Student: The target is a fungal cyanovirin-N domain-containing protein, with this sequence: MHFQTLLPAAVLLLATTVQGAHITWKRHSTNTCNDSGGQWHQATPGQCNALSETDRAIEIYVDDRNCNFVAYANQGCTGAVQHKYHGRGCHDMRSNDWSLRMEC

The starting design is a 75-residue minibinder: DKINDIKQLIFLTTQTIISYIKQIIALIIQLITGTAPSPIETIEEIINTTEQLIEAIEIYIELREELKEEEAKQQ

In silico complex, binder last:
């Protein structure tokens, strides 16, 4: 006849909600972002985003100045850091980028 | 479709604005309750988040104007 009281857990969940991490971005199959591209996404800190061989650029529409969008040589955001993207606009991915992660 | 892209960006930018407001409120609560680990760094974070909030609001206004213009073109 005991329900777990979630009031303290609800307060903790609000305090642990990811906040302020706001890179709005999309993938492009051209290096000039002149294709329609994929869907717009909002990045989450620490979440790894896979890239494919057809991804030639990323477009950033809303950037977060306290964070970088970090490109890695391997999938799963492992291996050598290839580049750190920041700033609104089209970013030609000239390095060997196979994954991206927002890092703050 | 350009209109759908703009609407998607408005939605995502609105989520960004809401998240910055929530973050500022949470940081202010940390200061008032004395739970901020470093009050000076917390104040700096509030200032930086407020600057980014203002920029997000400017982007939102720009997107609303772009939507109005694009809808007029396709009228």
């Amino acid at each position: 006849m005991h329900f777990q009281t979630l009031l303290p857990a609800a307060v903790l969940l609000l305090a642990t909600t990811v906040q302020g991490a706001h890179i709005t971005w999309k993938r492009h199959s051209t290096n000039t972002c002149n294709d329609s591209g994929g869907q717009w996404h909002q990045a989450t800190p620490g979440q790894c985003n896979a890239l494919s061989e057809t991804d030639r650029a990323i477009e950033i529409y809303v950037d977060d100045r306290n964070c970088n969008f970090v490109a890695y040589a391997n999938q799963g955001c492992t291996g050598a850091v290839q580049h750190k993207y920041h700033g609104r606009g089209c970013h030609d991915m000239r390095s060997n980028d196979w994954s991206l992660r927002m890092e703050c | 479709d350009k209109i759908n892209d703009i609407k998607q960006l408005i939605f995502l930018t609105t989520q960004t604005i809401i998240s910055y407001i929530k973050q500022i409120i949470a940081l202010i609560i940390q200061l008032i309750t004395g739970t901020a680990p470093s009050p000076i760094e917390t104040i700096e974070e509030i200032i930086n988040t407020t600057e980014q909030l203002i920029e997000a609001i400017e982007i939102y206004i720009e997107l609303r104007e772009e939507l109005k213009e694009e809808e007029a073109k396709q009228q």

Where do they meet?

Tutor: The binder's first helix lies against the target's T24, K26, W40, Q42 and Y61, reaching the loop around G20. Its second helix faces target residues Y61 to R65 and R88. All structures and binding outcomes here are computational predictions, not experimental measurements.

Student: The first trial is Q8F/S19G/K22A. The binder's Q8 hydrogen-bonds to the target's Q39 and W40 backbone, and rests against W40. S19 only brushes the target, and K22 has no steady contact. What happens?

Tutor: The calculation disfavors it, and gives no reliable pose. Phenylalanine cannot make glutamine's hydrogen bonds, and glycine tends to loosen a helix, so either might contribute.

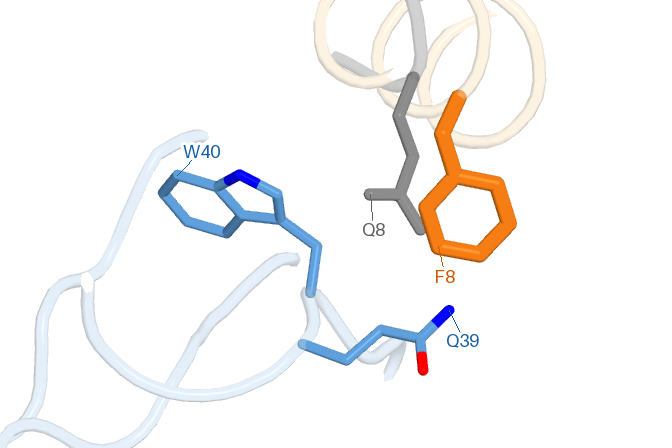
Q8F beside target Q39 and W40, with the old side chain gray, the new one orange and target residues blue. Each close-up shows one of several predicted models, with close polar atoms joined by dashes; a bond that most other predictions lack is treated as absent in the text.

Student: What about D5N/Y20D? The binder's D5 forms a salt bridge with target K26, while Y20 lies against target G20 and hydrogen-bonds to D64.

Tutor: That is predicted to be deleterious, with the binder's placement uncertain. Asparagine removes the charge paired with K26, and aspartate could repel the target's D64.

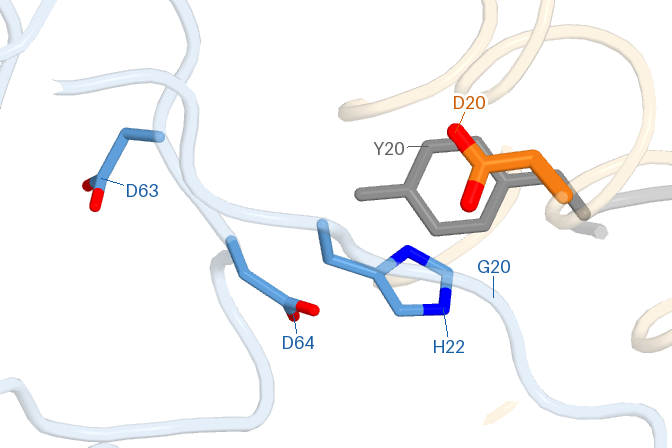
Y20D with target G20, H22, D63 and D64.

Student: In D5W/N48D/I59V, D5 is replaced again. The binder's N48 grazes target R65 and N66, and I59 packs against Y61 and V62.

Tutor: This variant is far less likely to bind, by the model, and has no trustworthy pose. Tryptophan cannot form the salt bridge and valine offers less packing surface, though the effects cannot be separated.

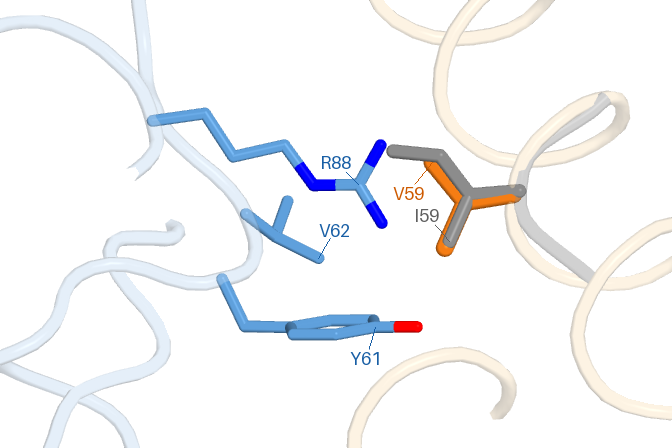
I59V, laid onto the earlier pose, with target Y61, V62 and R88.

Student: And L9M/L12D/Y20L? Besides Y20, it changes the binder's L9, against target W40 and Y61, and L12, against T24, W40 and Q42.

Tutor: The calculation strongly disfavors it and cannot place it confidently. I suspect the cost of burying aspartate's charge beside W40, but the other mutations may matter too.

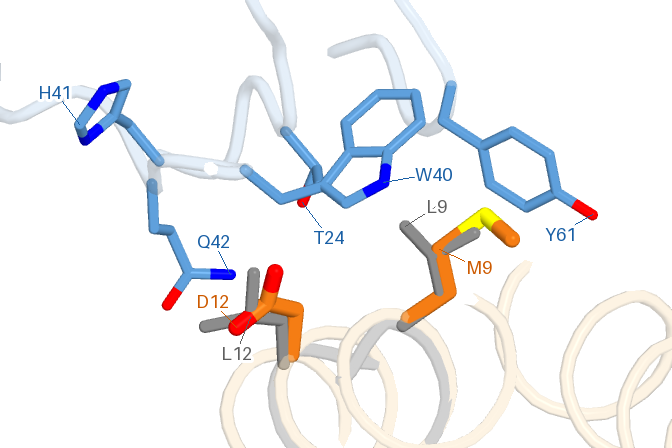
L9M and L12D, laid onto the earlier pose, with target T24, W40, Q42 and Y61.

Student: Q8W/L9Y/Q23D puts aromatics at two binder positions touching target W40. It also changes Q23, which skims target Q19 and G20.

Tutor: It is predicted to be highly deleterious, with no dependable pose. Two large rings may crowd a surface already occupied by the target's W40 and Y61.

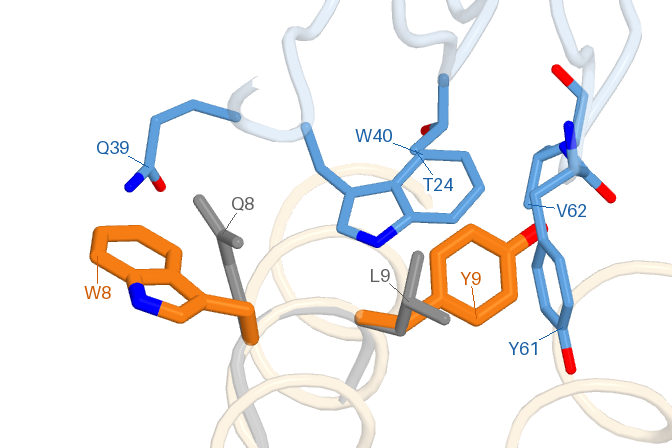
Q8W and L9Y, laid onto the earlier pose, with target Q39, W40 and Y61.

Student: How does Q8N/L12Y/E55D fare? Q8 and L12 flank target W40, and the binder's E55 makes a salt bridge with R65.

Tutor: It is less likely to bind, by the model, and the pose is again unresolved. Asparagine and aspartate keep the old chemistry but shorten its reach, while tyrosine may be too bulky for leucine's place.

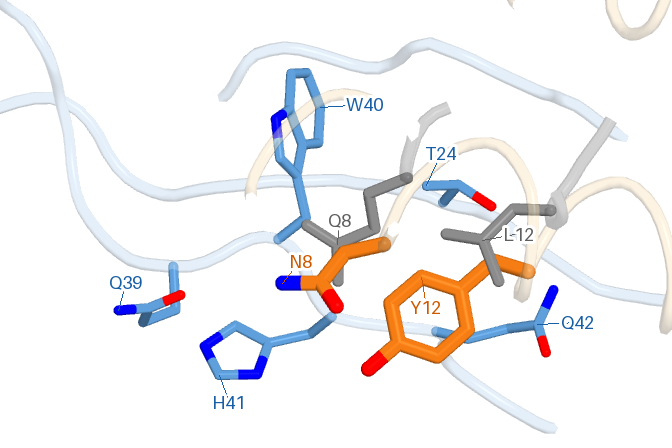
Q8N and L12Y with target T24, Q39, W40 and Q42.

Student: Next is Q8M/Q23V/Q52M. Alongside Q8 and Q23, it replaces the binder's Q52, which hydrogen-bonds to target D64 and the R65 backbone.

Tutor: The set is predicted to be neutral, so the start remains the running best. M8 only grazes target W40, V23 packs against V18, and M52 lies along D64 and R65. New packing may offset the lost hydrogen bonds.

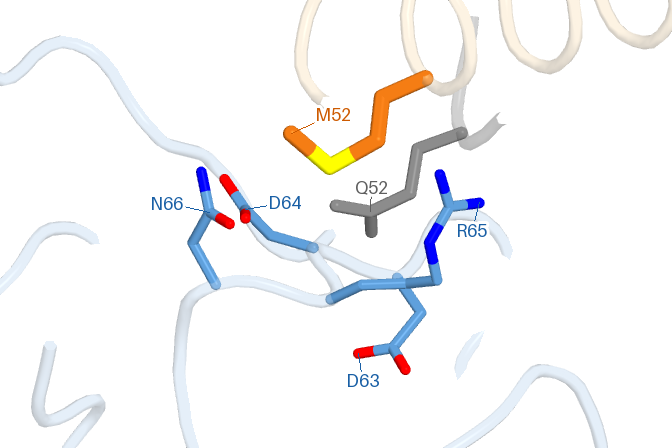
Q52M with target D63, D64, R65 and N66.

Student: Then Y20K/Q23Y/A56V. The binder's Y20 touches target G20 and D64, Q23 hardly reaches that loop's Q19 and G20, and A56 has no steady partner.

Tutor: The calculation strongly favors it, and all three mutations enter the running best. K20 forms a salt bridge with target D64, and both packs against G20 and hydrogen-bonds to its backbone. Y23 covers target V18 and Q19, while V56 brushes V62. The binder's T16 gains a hydrogen bond to target H22, and Q52 loses its bond to D64. Complementary charge and broader loop coverage plausibly explain the gain, though no mutation is isolated.

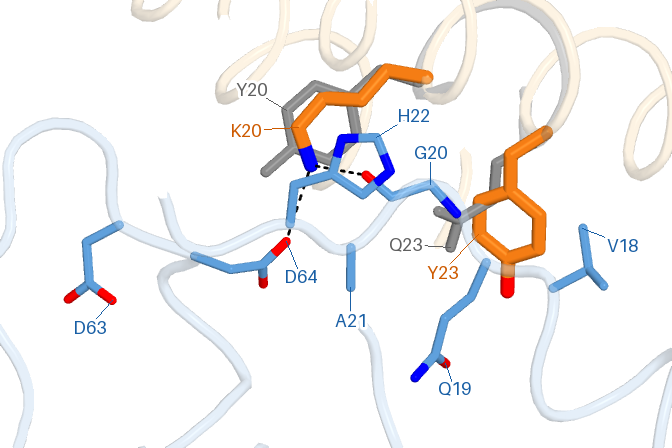
Y20K and Q23Y with target V18, Q19, G20 and D64.

Student: What does D5E/E51N do? In this running best, D5 hydrogen-bonds to target W40, and E51 pairs with R65.

Tutor: The calculation sees essentially no difference, so neither is kept. E5 retains that hydrogen bond, packs on W40 and reaches target K26, and the binder's P37 meets target L12. N51 has no steady contact, so one salt bridge may simply be traded for another.

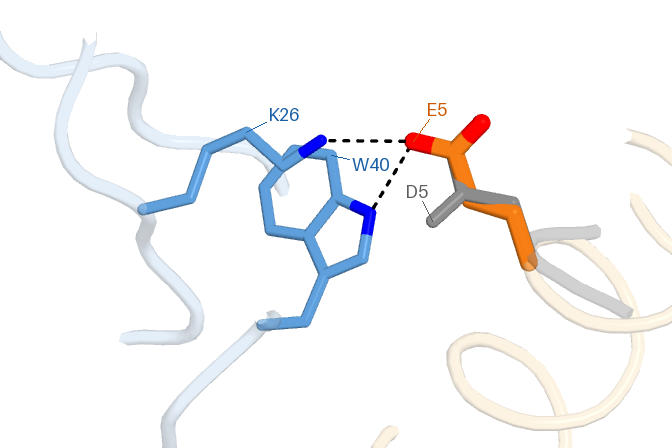
D5E with target K26 and W40.

Student: Consider L9I/K20R. The binder's L9 sits against target W40 and Y61, and K20 bridges G20 and D64.

Tutor: It is much less likely to bind, by the model. Yet I9 touches the same aromatics, and R20 keeps the salt bridge and G20 packing, moving its backbone hydrogen bond to target D63. The binder's D5 loses its bond to W40, and Y23 leaves V18. Altered side-chain shapes may shift the helix, but the contacts hardly explain so large a drop.

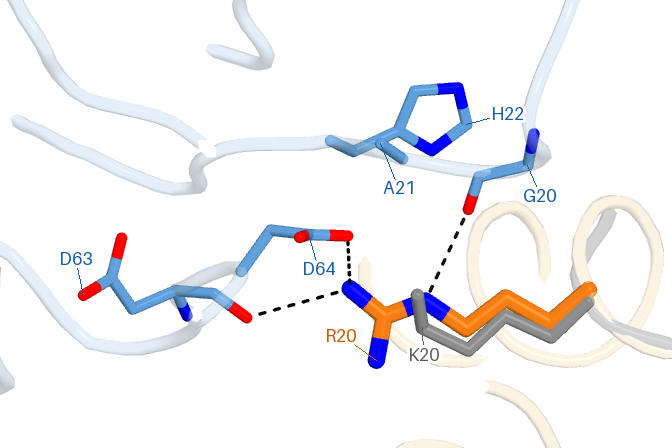
K20R with target G20, D63 and D64, the old binder laid onto the new pose.

Student: L9P/L63F changes two binder leucines that both touch target Y61.

Tutor: The pair is strongly disfavored by the calculation, and no convincing pose emerges. Proline probably disrupts the first helix, leaving phenylalanine's own effect unknown.

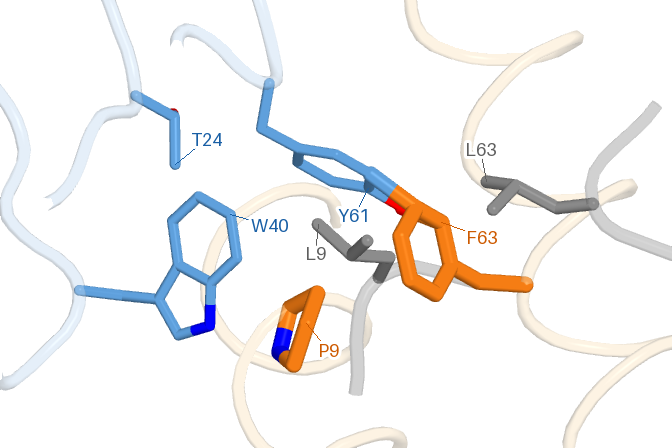
L9P and L63F with target T24, W40 and Y61.

Student: And T16H/K22A? The binder's T16 hydrogen-bonds to target H22 and Q42 and packs against H22. K22 still has no steady contact.

Tutor: The predicted effect is deleterious. H16 touches target H22 but makes neither hydrogen bond. The binder's S19 gains packing on H22, but L12 leaves T24, Y23 leaves V18, and Q52 loses its bond to R65. A small hydroxyl side chain probably fits here better than a ring.

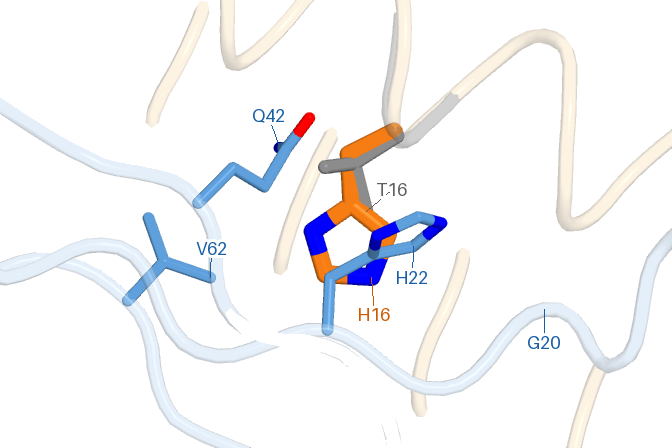
T16H with target H22 and Q42, the old binder laid onto the new pose.

Student: In Q8L/Q15M, the binder's Q8 starts out packed against target W40 and bonded to its backbone. Q15 lightly touches H22 and Q42.

Tutor: The calculation disfavors this. L8 keeps the packing without the hydrogen bond, M15 remains marginal, and D5 loses its bond to W40. Polar contacts there seem useful, although methionine at binder position 8 is tolerated alongside other mutations.

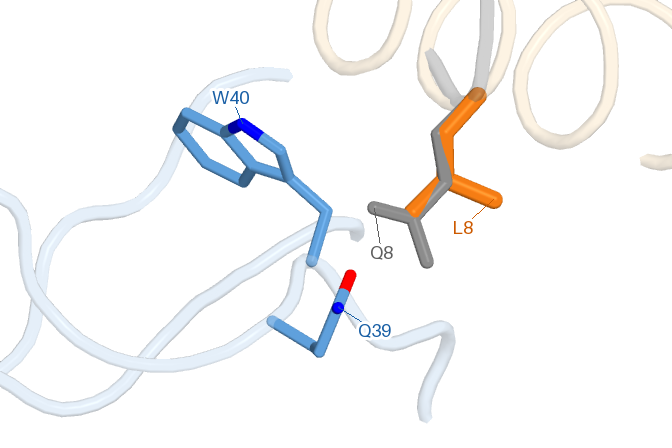
Q8L with target Q39 and W40, the old binder laid onto the new pose.

Student: What about K20R/E55Q? The binder's K20 pairs with target D64, and E55 with R65.

Tutor: That variant is less likely to bind, by the model. R20 now only packs against target A21, Q55 has no steady partner, and Y23 leaves V18. Losing both salt bridges is a plausible cause. Both arginine variants lose the V18 contact, hinting that lysine suits this loop better.

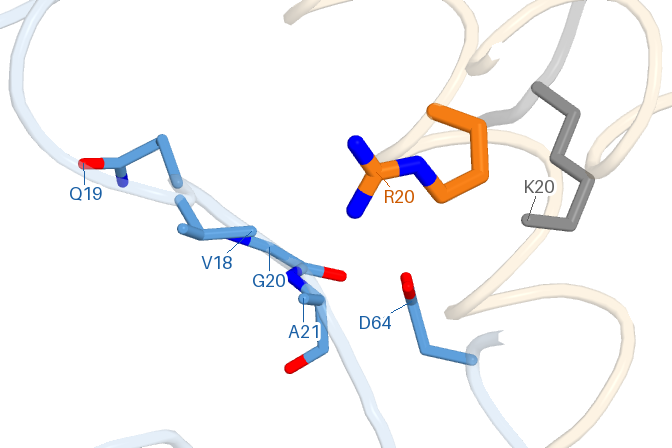
K20R with target V18, G20, A21 and D64.

Student: Next comes Y23Q/S38D/Q52N. The binder's Y23 covers target V18 and Q19, S38 sits in a loop without steady contact, and Q52 packs against R65 and bonds to its backbone.

Tutor: It is predicted to be deleterious. Q23 packs only against target G20, and D38 finds no partner. N52 bonds to the D63 and R65 backbones and packs along D64 and R65. The binder's T49 and E51 gain contacts, while L12 leaves target T24 and K20 stops packing on G20. The new hydrogen bonds apparently cannot repay the lost packing.

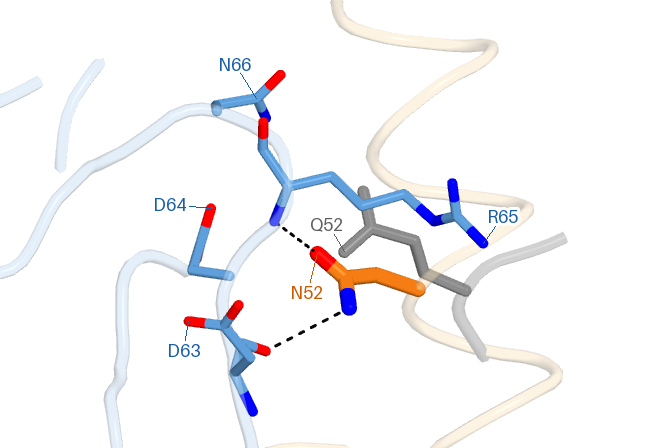
Q52N with target D63, D64, R65 and N66.

Student: How about L12H/S19Y? The binder's L12 nestles among target T24, W40 and Q42, its backbone bonded to Q42. S19 skims target G20 and H22.

Tutor: The calculation disfavors it heavily. H12 keeps those contacts, adding target H41 and a hydrogen bond to the W40 backbone, and Y19 packs against target Q19 and H22. However, the binder's D5 and T16 lose their bonds to W40 and H22. Burying polar histidine or accommodating tyrosine may cost more than the added contacts supply.

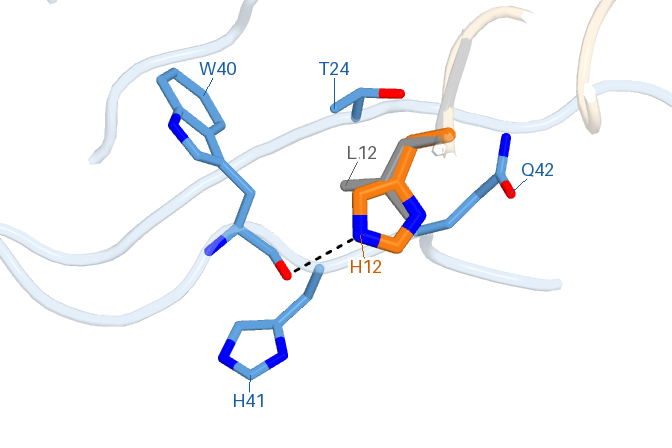
L12H with target T24, W40, H41 and Q42, the old binder laid onto the new pose.

Student: And E45L/I59L? The binder's E45 just grazes target N66, while I59 packs against Y61, V62 and R88.

Tutor: This is predicted to be beneficial, and both mutations join the running best. L45 still only grazes N66, and L59 keeps Y61 and R88 but leaves V62. The binder's S19 gains a bond to the target's Q19 backbone and Y23 gains packing on G20, while N48 and E51 lose their links to N66 and R65. Leucine may seat the helix better, but the contacts give no clear explanation.

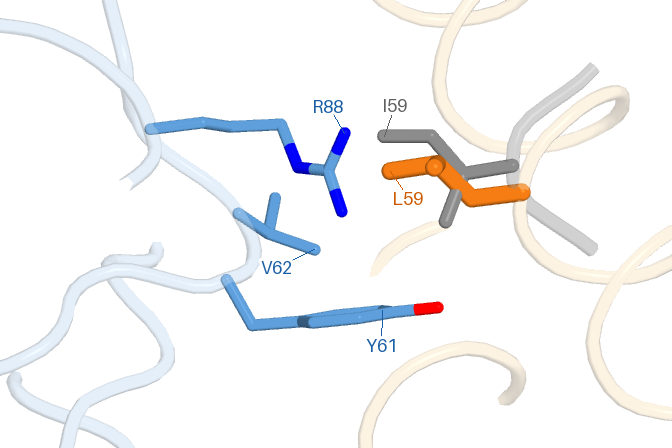
I59L with target Y61, V62 and R88.

Student: Which design is best overall?

Tutor: The one carrying Y20K/Q23Y/E45L/A56V/I59L, which has a confidently modelled interface and is far more likely to bind than the start, by the model: DKINDIKQLIFLTTQTIISKIKYIIALIIQLITGTAPSPIETIELIINTTEQLIEVIELYIELREELKEEEAKQQ

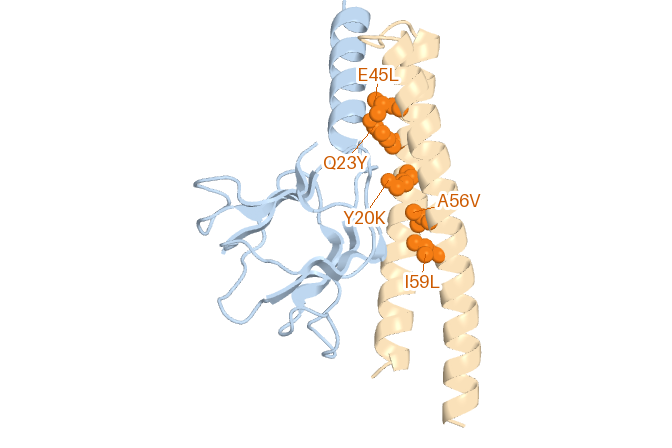
The final complex, with the target pale blue, the binder pale orange and side chains that differ from the start as orange spheres.

Student: So what does this target want from a binder?

Tutor: The predictions favor leucines at binder positions 9, 12, 59 and 63, covering the target's aromatic patch of W40 and Y61. Around them, they favor polar partners: Q8 for the W40 backbone, a small T16 for target H22 and Q42, and Q52 for the R65 backbone. They also favor matched charges, with an acid at binder position 5 for K26, lysine at 20 for D64, and glutamate at 55 for R65. Tyrosine at 23 covers the target's V18 loop.

Every variant replacing the binder's L9 or L12 is disfavored, so avoid charge, rings or proline there, and be wary even of similar hydrophobic residues. Avoid acid or arginine at binder position 20, and glycine or proline within the first helix. Since the mutations come in groups, these preferences remain inferences about individual positions.